The target, an antitoxin Xre/MbcA/ParS-like toxin-binding domain-containing protein from Eubacteriales: MDMLEFFLNEYEEEAWNRFASCFEDVNIQINGVPQEIVNVIFNILGDNTGYDWLHKSLHKFDGKSAIELLKTKKGEKALKAFIMRLPN

The starting binder, a nanobody numbered sequentially along its chain: QVKLQESGGGLVQPGESLTLSCAVSVRISSITMVGWYRQAPGKQREMVASIFSNGFTLYLDSVKGRFTVSRDNTKNTVKLQMNSLKPEDTAIYYCNALRRGSGRYEKYWGQGTQVTVSS

The site spans the target's helical stretch around Ala15, Arg18, Phe19 and Cys22, the neighboring Phe23, a patch at Asn43 and Ile44, and the tail from Met84 onward. All structures and outcomes here are computed, and none has been tested experimentally. Each step mutates the working design, the best nanobody so far, and is compared with it.

We begin with lysine in place of Gly55, tyrosine in place of Arg104, phenylalanine in place of Tyr105 and alanine in place of Lys107. Gly55 and Arg104 only graze the target. Tyr105 lies against target Phe23 and Asn43 and hydrogen-bonds to the backbone at Cys22 and Asn43, while Lys107 bonds to the backbone of target Asn88. Per the model, this set probably impairs recognition, and it is dropped. No reliable pose emerges. Losing the tyrosine hydroxyl or the lysine amine could matter, but the mutations cannot be separated.

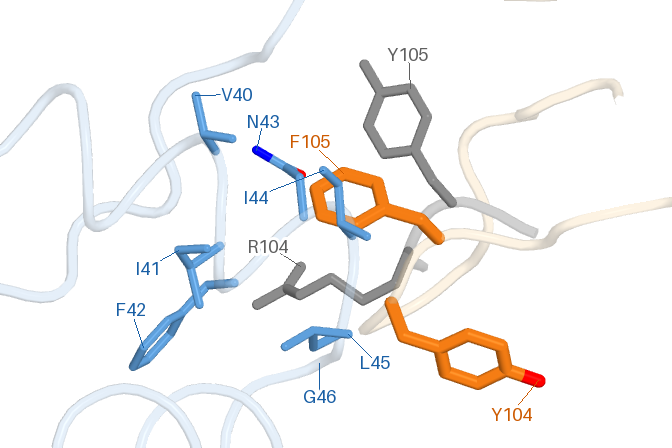
Phenylalanine at 105 and tyrosine at 104 near target Asn43 and Ile44, laid onto the earlier pose, with old side chains gray, new ones orange and target residues blue. The close-ups each come from a single predicted structure, whose polar contacts are dashed; a bond that most other predictions lack is treated as absent in the text.

Next come glutamate in place of Leu98 and aspartate in place of Arg100, both in CDR3. Leu98 rests on target Phe23, and Arg100 forms a salt bridge with target Glu24 and a hydrogen bond to Asn43. Our model suggests that the pair hinders recognition, so the starting design stays. The variant has no dependable placement, plausibly because one acid meets an aromatic ring and the other faces a like charge.

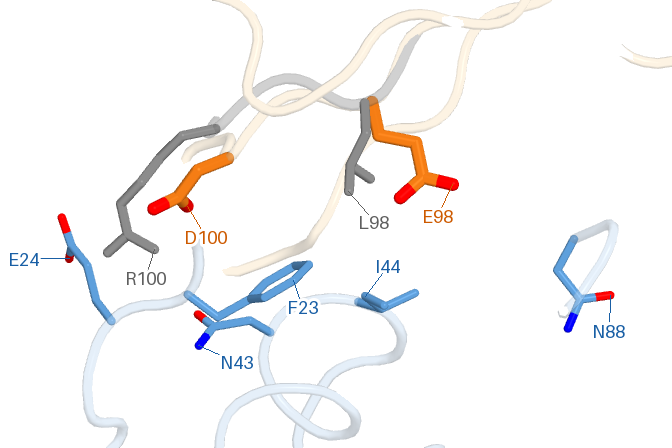
Aspartate at 100 and glutamate at 98 near target Phe23 and Glu24, laid onto the earlier pose.

Let's talk about tyrosine in place of Phe56 and asparagine in place of Tyr105. Phe56, in CDR2, covers target Ala15, Arg18 and Phe19, while Tyr105 sits on target Phe23 and Asn43. The pair is predicted to hurt binding and is set aside. The model cannot place it with confidence. Asparagine probably cannot cover the surface a ring does, though the added hydroxyl at 56 may also contribute.

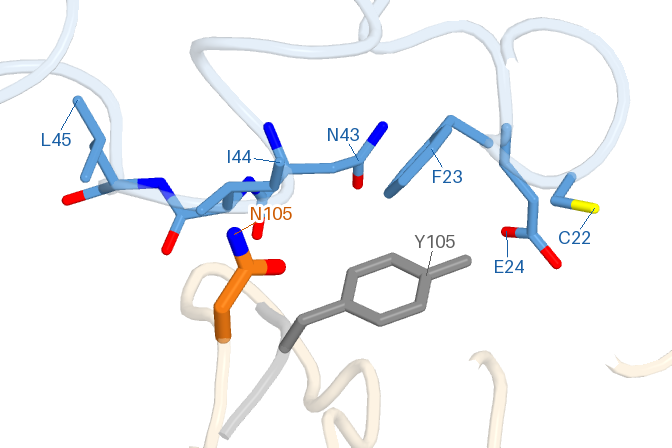
Asparagine at 105 near target Cys22, Phe23 and Asn43, laid onto the earlier pose.

Now take lysine in place of Met33 and phenylalanine in place of Lys107. Met33, in CDR1, has no steady contact, and Lys107 engages target Asn88. Per the model, these mutations probably enhance recognition, and both enter the working design. Lys33 hydrogen-bonds to the backbone of target Leu86, and Phe107 settles against target Ile44, Leu86 and Pro87, a nonpolar patch that should suit a ring.

The pose also shifts. The nanobody's Thr32 reaches target Cys22, and its Tyr37 and Met47 reach target Arg85, while CDR2 gives up some contact with target Arg18, Phe19 and Cys22. Neither mutation can take sole credit.

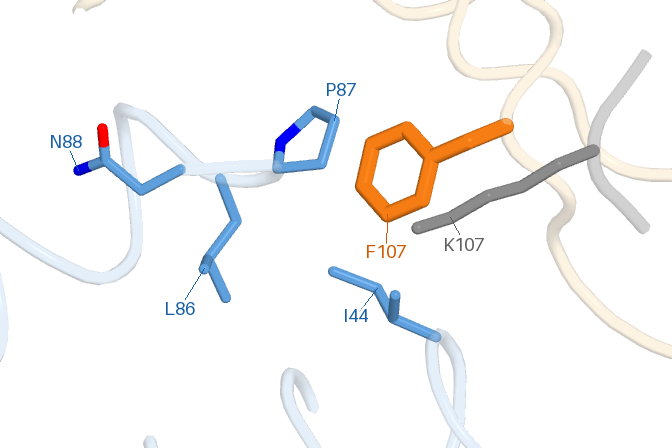
Phenylalanine at 107 with target Ile44, Leu86, Pro87 and Asn88.

The next step puts alanine in place of Phe52, aspartate in place of both Asn54 and Phe56, and asparagine in place of Arg100. Phe52 touches target Phe19, Asn54 brushes Arg18, Phe56 covers Ala15 and Arg18, and Arg100 pairs with Glu24. Our model suggests that the set greatly hinders recognition, and it is discarded. No trustworthy pose remains. Stripping both rings from CDR2 likely costs more than acids near target Arg18 could repay.

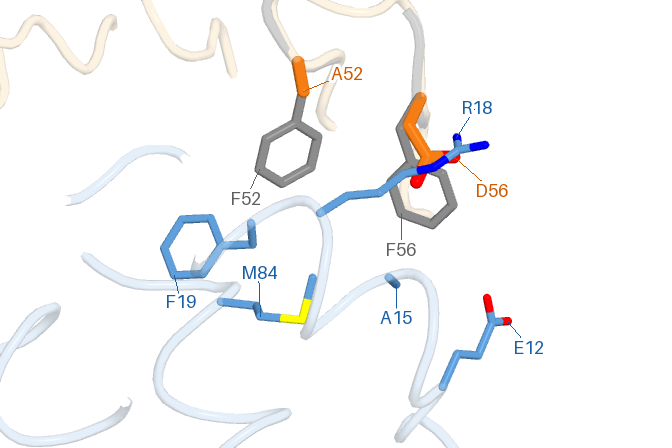
Aspartate at 56 and alanine at 52 near target Ala15, Arg18 and Phe19, laid onto the earlier pose.

Consider glutamate in place of Phe52 and lysine in place of Tyr105, whose rings lie on target Phe19 and Phe23, respectively. The predicted binding is much worse, so the working design stands. The model finds no convincing complex. Both mutations bring charge to nonpolar surface, where shedding water is expected to be costly.

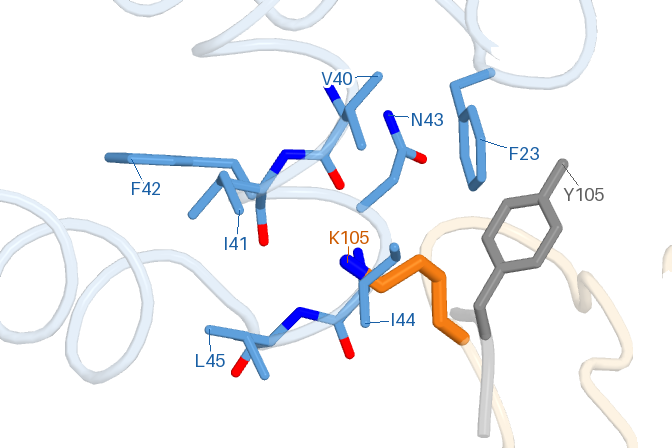
Lysine at 105 near target Phe23, Asn43 and Ile44, laid onto the earlier pose.

Then we try aspartate in place of Phe56 and threonine in place of Tyr105. The former ring covers target Ala15 and Arg18, the latter Phe23 and Asn43. Per the model, the pair probably impairs recognition severely, and it is not kept. The pose becomes uncertain, perhaps because short polar side chains leave both patches uncovered.

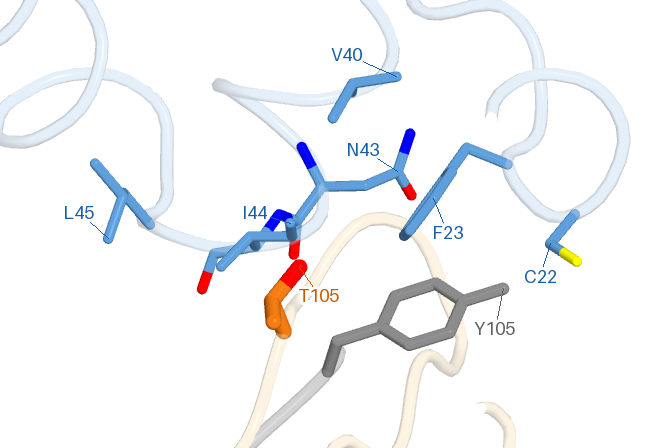
Threonine at 105 near target Phe23, Val40 and Asn43, laid onto the earlier pose.

Threonine in place of Tyr105 returns, now with threonine in place of Leu58, a CDR2 residue resting on target Met84. Our model suggests that this pair strongly hinders recognition, and it is dropped. Again there is no reliable pose. Threonine at 105 is common to this step and the previous one, which casts suspicion on it, but shortening Leu58 may also remove useful hydrophobic contact.

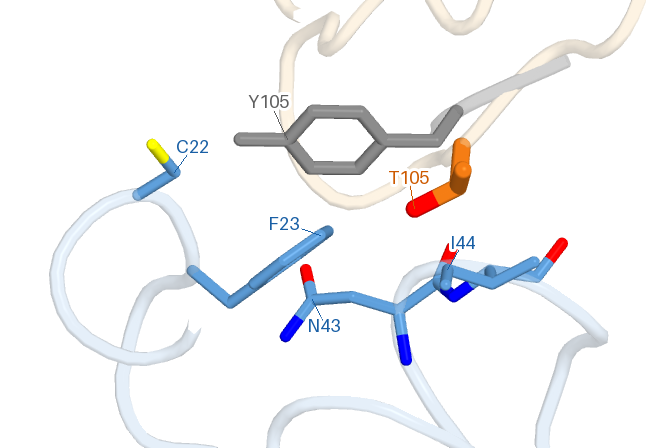
Threonine at 105 with target Cys22, Phe23, Asn43 and Ile44, laid onto the earlier pose.

Let's look at lysine in place of Arg104 and serine in place of Glu106. Arg104 skims target Asn43 and Leu45, and Glu106 has no lasting partner. The pair is predicted to help binding and joins the working design. Lys104 only brushes target Asn43, and Ser106 makes no steady contact, so the contacts do not explain the gain. Removing an acid might suit this acidic target.

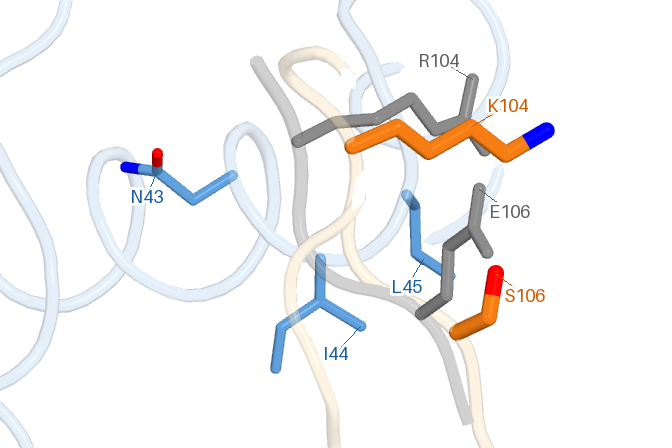
Lysine at 104 and serine at 106 with target Asn43, Ile44 and Leu45.

A single mutation follows, valine in place of Ile28, a CDR1 residue with no steady target contact. Per the model, it probably impairs recognition, and isoleucine stays. Valine makes no steady contact either, but the nanobody's Leu98 loses its hold on target Phe23. The effect may travel indirectly through loop packing.

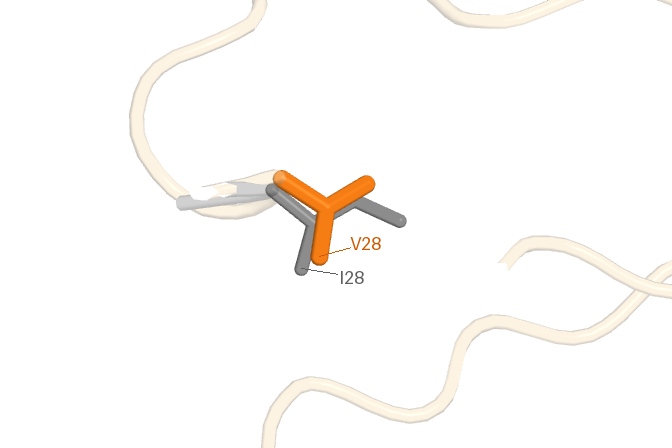
Valine at 28, with no target residue close enough to draw.

Next is proline in place of Thr57, a CDR2 residue that also lacks a steady partner. Our model suggests that it greatly enhances recognition, and it is carried forward. Proline itself stays off the target. However, the nanobody's Lys33 now lies against target Phe19, Phe52 reaches target Arg18, and the backbone of Asn54 hydrogen-bonds to that arginine. Proline restricts backbone rotation, so it may hold CDR2 in a shape that fits the helix.

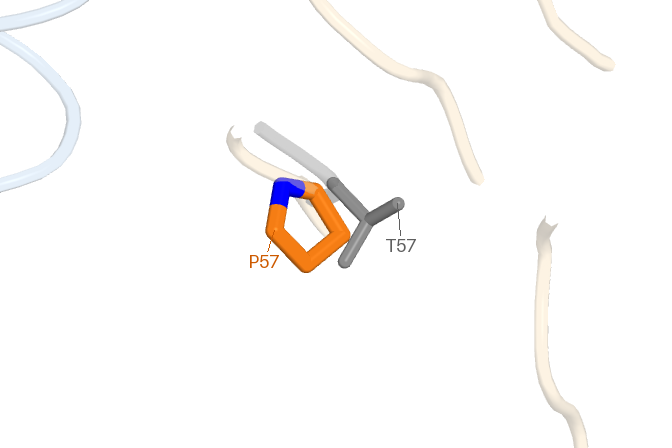
Proline at 57, with no target residue close enough to draw.

Now consider valine in place of Ile28 again, with isoleucine in place of Val34, tyrosine in place of Arg99 and lysine in place of Arg100. Of these, only Arg100 reaches the target, by now just grazing Glu24. The set is predicted to help binding and becomes part of the working design. None of the new residues makes a steady contact, leaving the gain unexplained. Val28 was unfavorable alone, so either its companions outweigh it or its effect depends on context.

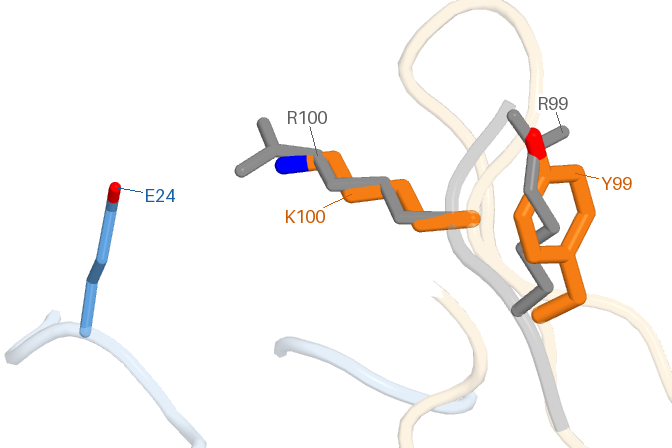
Lysine at 100 and tyrosine at 99 with target Glu24.

Another step places tyrosine in place of Lys33, isoleucine in place of Phe52, glutamate in place of Ser53 and alanine in place of Asn54. Lys33 touches target Phe19 and bonds to the Leu86 backbone, Phe52 covers target Arg18 and Phe19, Ser53 brushes Cys22, and Asn54 hydrogen-bonds to Arg18. Per the model, the set probably impairs recognition sharply, and it is rejected.

Tyr33 keeps target Phe19 and bonds to the Met84 backbone, Ile52 touches Ala15, Arg18 and Phe19, and Glu53 meets Cys22. But Ala54 loses the bonds to Arg18, and the nanobody's Thr32, Tyr37 and Asn96 lose contacts with target Phe23, Arg85 and Pro87, respectively. These losses apparently outweigh the new contacts.

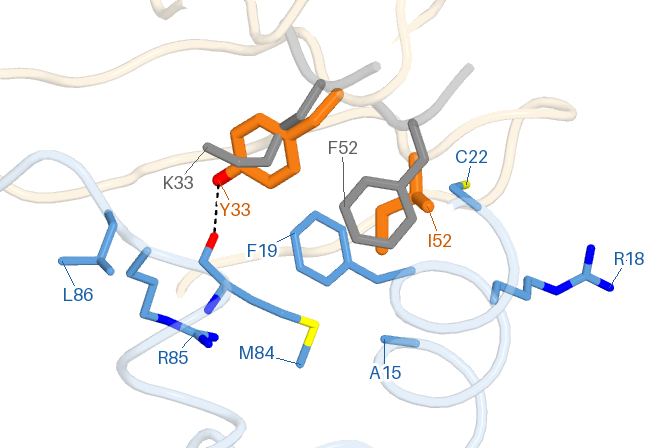
Isoleucine at 52 and tyrosine at 33 with target Arg18, Phe19 and Met84.

Next come lysine in place of Thr32 and glycine in place of Lys33. Thr32 sits against target Cys22 and Phe23, and Lys33 spans target Phe19 and Leu86. Our model suggests that the pair badly hinders recognition, so it is not adopted. Lys32 keeps the threonine's contacts and adds a bond to the target Cys22 backbone. Gly33 loses its partners, though, and the nanobody's Phe52 and Asn54 loosen from target Arg18. The gap left at 33 is a plausible cause.

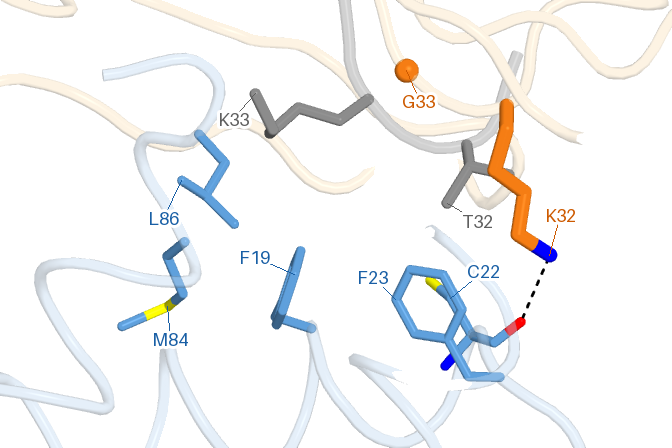
Lysine at 32 and glycine at 33 with target Phe19, Cys22, Phe23 and Leu86.

Let's turn to isoleucine in place of Phe56 and glycine in place of Asn96. Phe56 lies across target Glu14, Ala15 and Arg18, and Asn96 rests on target Pro87. Binding is predicted to suffer greatly, and the pair is dropped. No credible pose is found. A branched side chain may fit the helix less well than a flat ring, and glycine may loosen the base of CDR3.

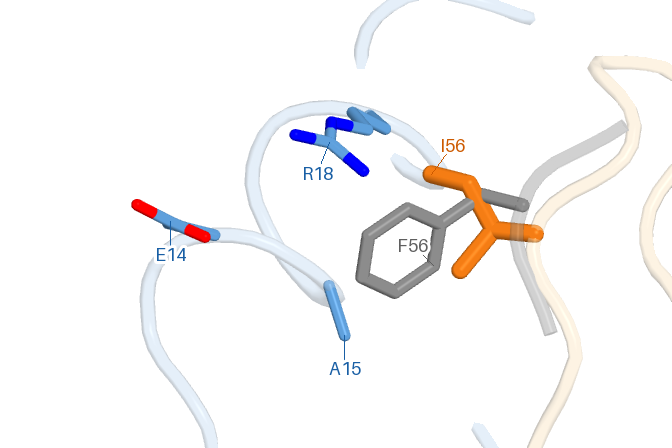
Isoleucine at 56 with target Glu14, Ala15 and Arg18.

Now we try proline in place of Phe52 and valine in place of Asn96, removing side chains that touch target Arg18 and Phe19, and target Pro87, respectively. Per the model, the pair probably impairs recognition heavily, and the working design is unchanged. The nanobody adopts a different pose, in which neither new residue has a steady contact. Proline here removes a contacting ring and may distort the strand leading into CDR2.

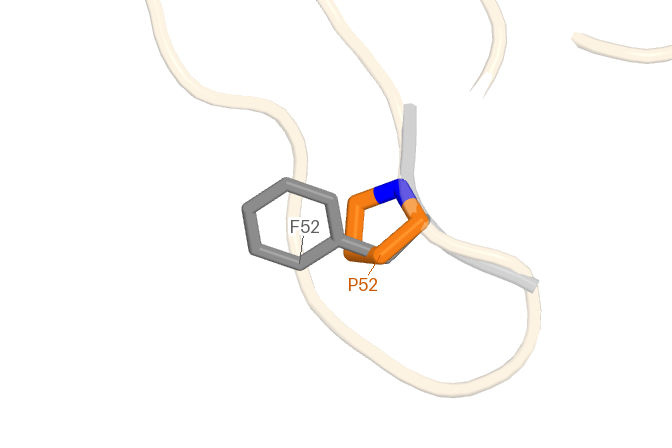
Proline at 52, with the old binder laid onto the new pose and no target residue close enough to draw.

Then come phenylalanine in place of Lys33 and isoleucine in place of Tyr105. Lys33 contacts target Phe19 and Leu86, while Tyr105 now covers target Phe23, Asn43 and Ile44. Our model suggests that the pair greatly hinders recognition, and it is set aside. The complex cannot be modeled with confidence. A ring may crowd position 33, or isoleucine may lack the tyrosine's reach.

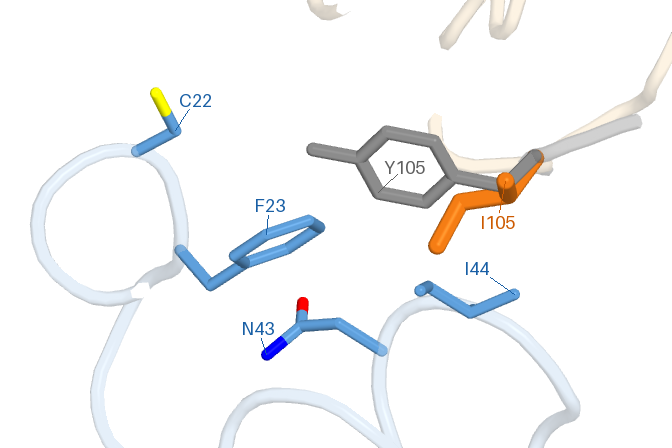
Isoleucine at 105 near target Phe23, Asn43 and Ile44, laid onto the earlier pose.

Let's talk about valine in place of Lys33, the residue that touches target Phe19 and bonds to the Leu86 backbone. Predicted binding is about the same, and lysine stays. Valine keeps the Phe19 contact without the hydrogen bond, while the nanobody's Asn54 gains a bond to target Ser21. This suggests that modest packing against Phe19 matters more here than the lysine's charge.

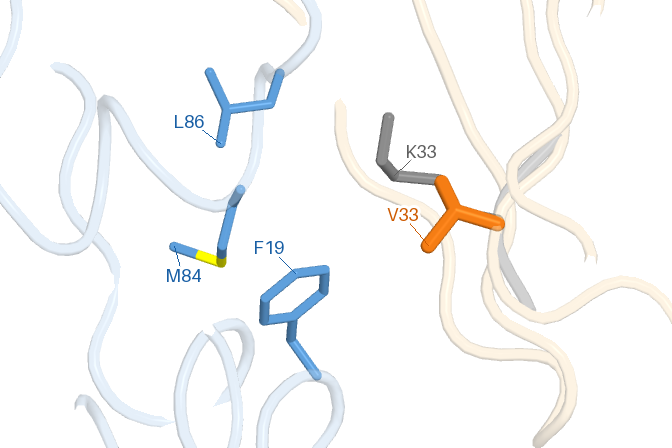
Valine at 33 with target Phe19, Met84 and Leu86.

The best design overall carries Val28, Lys33, Ile34, Pro57, Tyr99, Lys100, Lys104, Ser106 and Phe107. It is predicted to bind far better than the start, with a confidently modeled interface.

Its sequence is: QVKLQESGGGLVQPGESLTLSCAVSVRVSSITKIGWYRQAPGKQREMVASIFSNGFPLYLDSVKGRFTVSRDNTKNTVKLQMNSLKPEDTAIYYCNALYKGSGKYSFYWGQGTQVTVSS

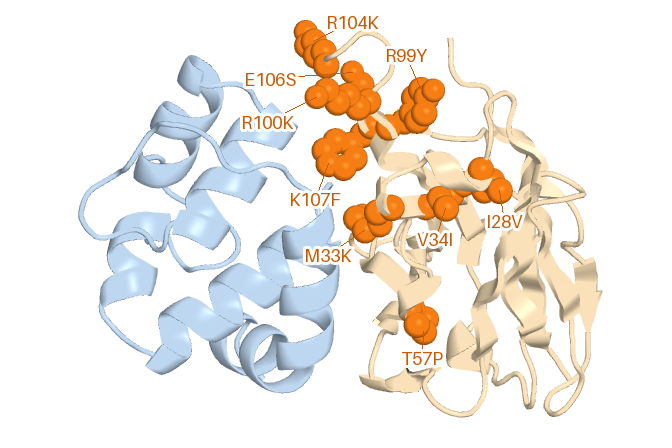
The final complex, with the target pale blue, the binder pale orange and side chains that differ from the start as orange spheres.

For this target, the predictions favor aromatic cover over its exposed nonpolar patches. The nanobody's Phe52 and Phe56 lie along the target helix at Ala15, Arg18 and Phe19, with Asn54 hydrogen-bonding to Arg18 and Pro57 probably shaping the loop. Tyr105 covers target Phe23, Asn43 and Ile44, and Phe107 covers Ile44, Leu86 and Pro87. Position 33 accepts lysine or valine against target Phe19. Around these, Thr32 meets target Cys22 and Phe23, Leu98 meets Ile44, and Tyr37, Met47, Leu58, Asn96 and Trp109 hold the target's tail through packing and bonds to its backbone.

The predictions argue against small or charged residues at 52, 56 and 105, acids at 98 and 100, and glycine or bulky rings at 33. Every variant replacing Phe52, Phe56 or Tyr105 fares worse, even with a hydrophobic substitute. Each of these warnings comes from mutations made in combination, however, so the cost of any one remains an inference.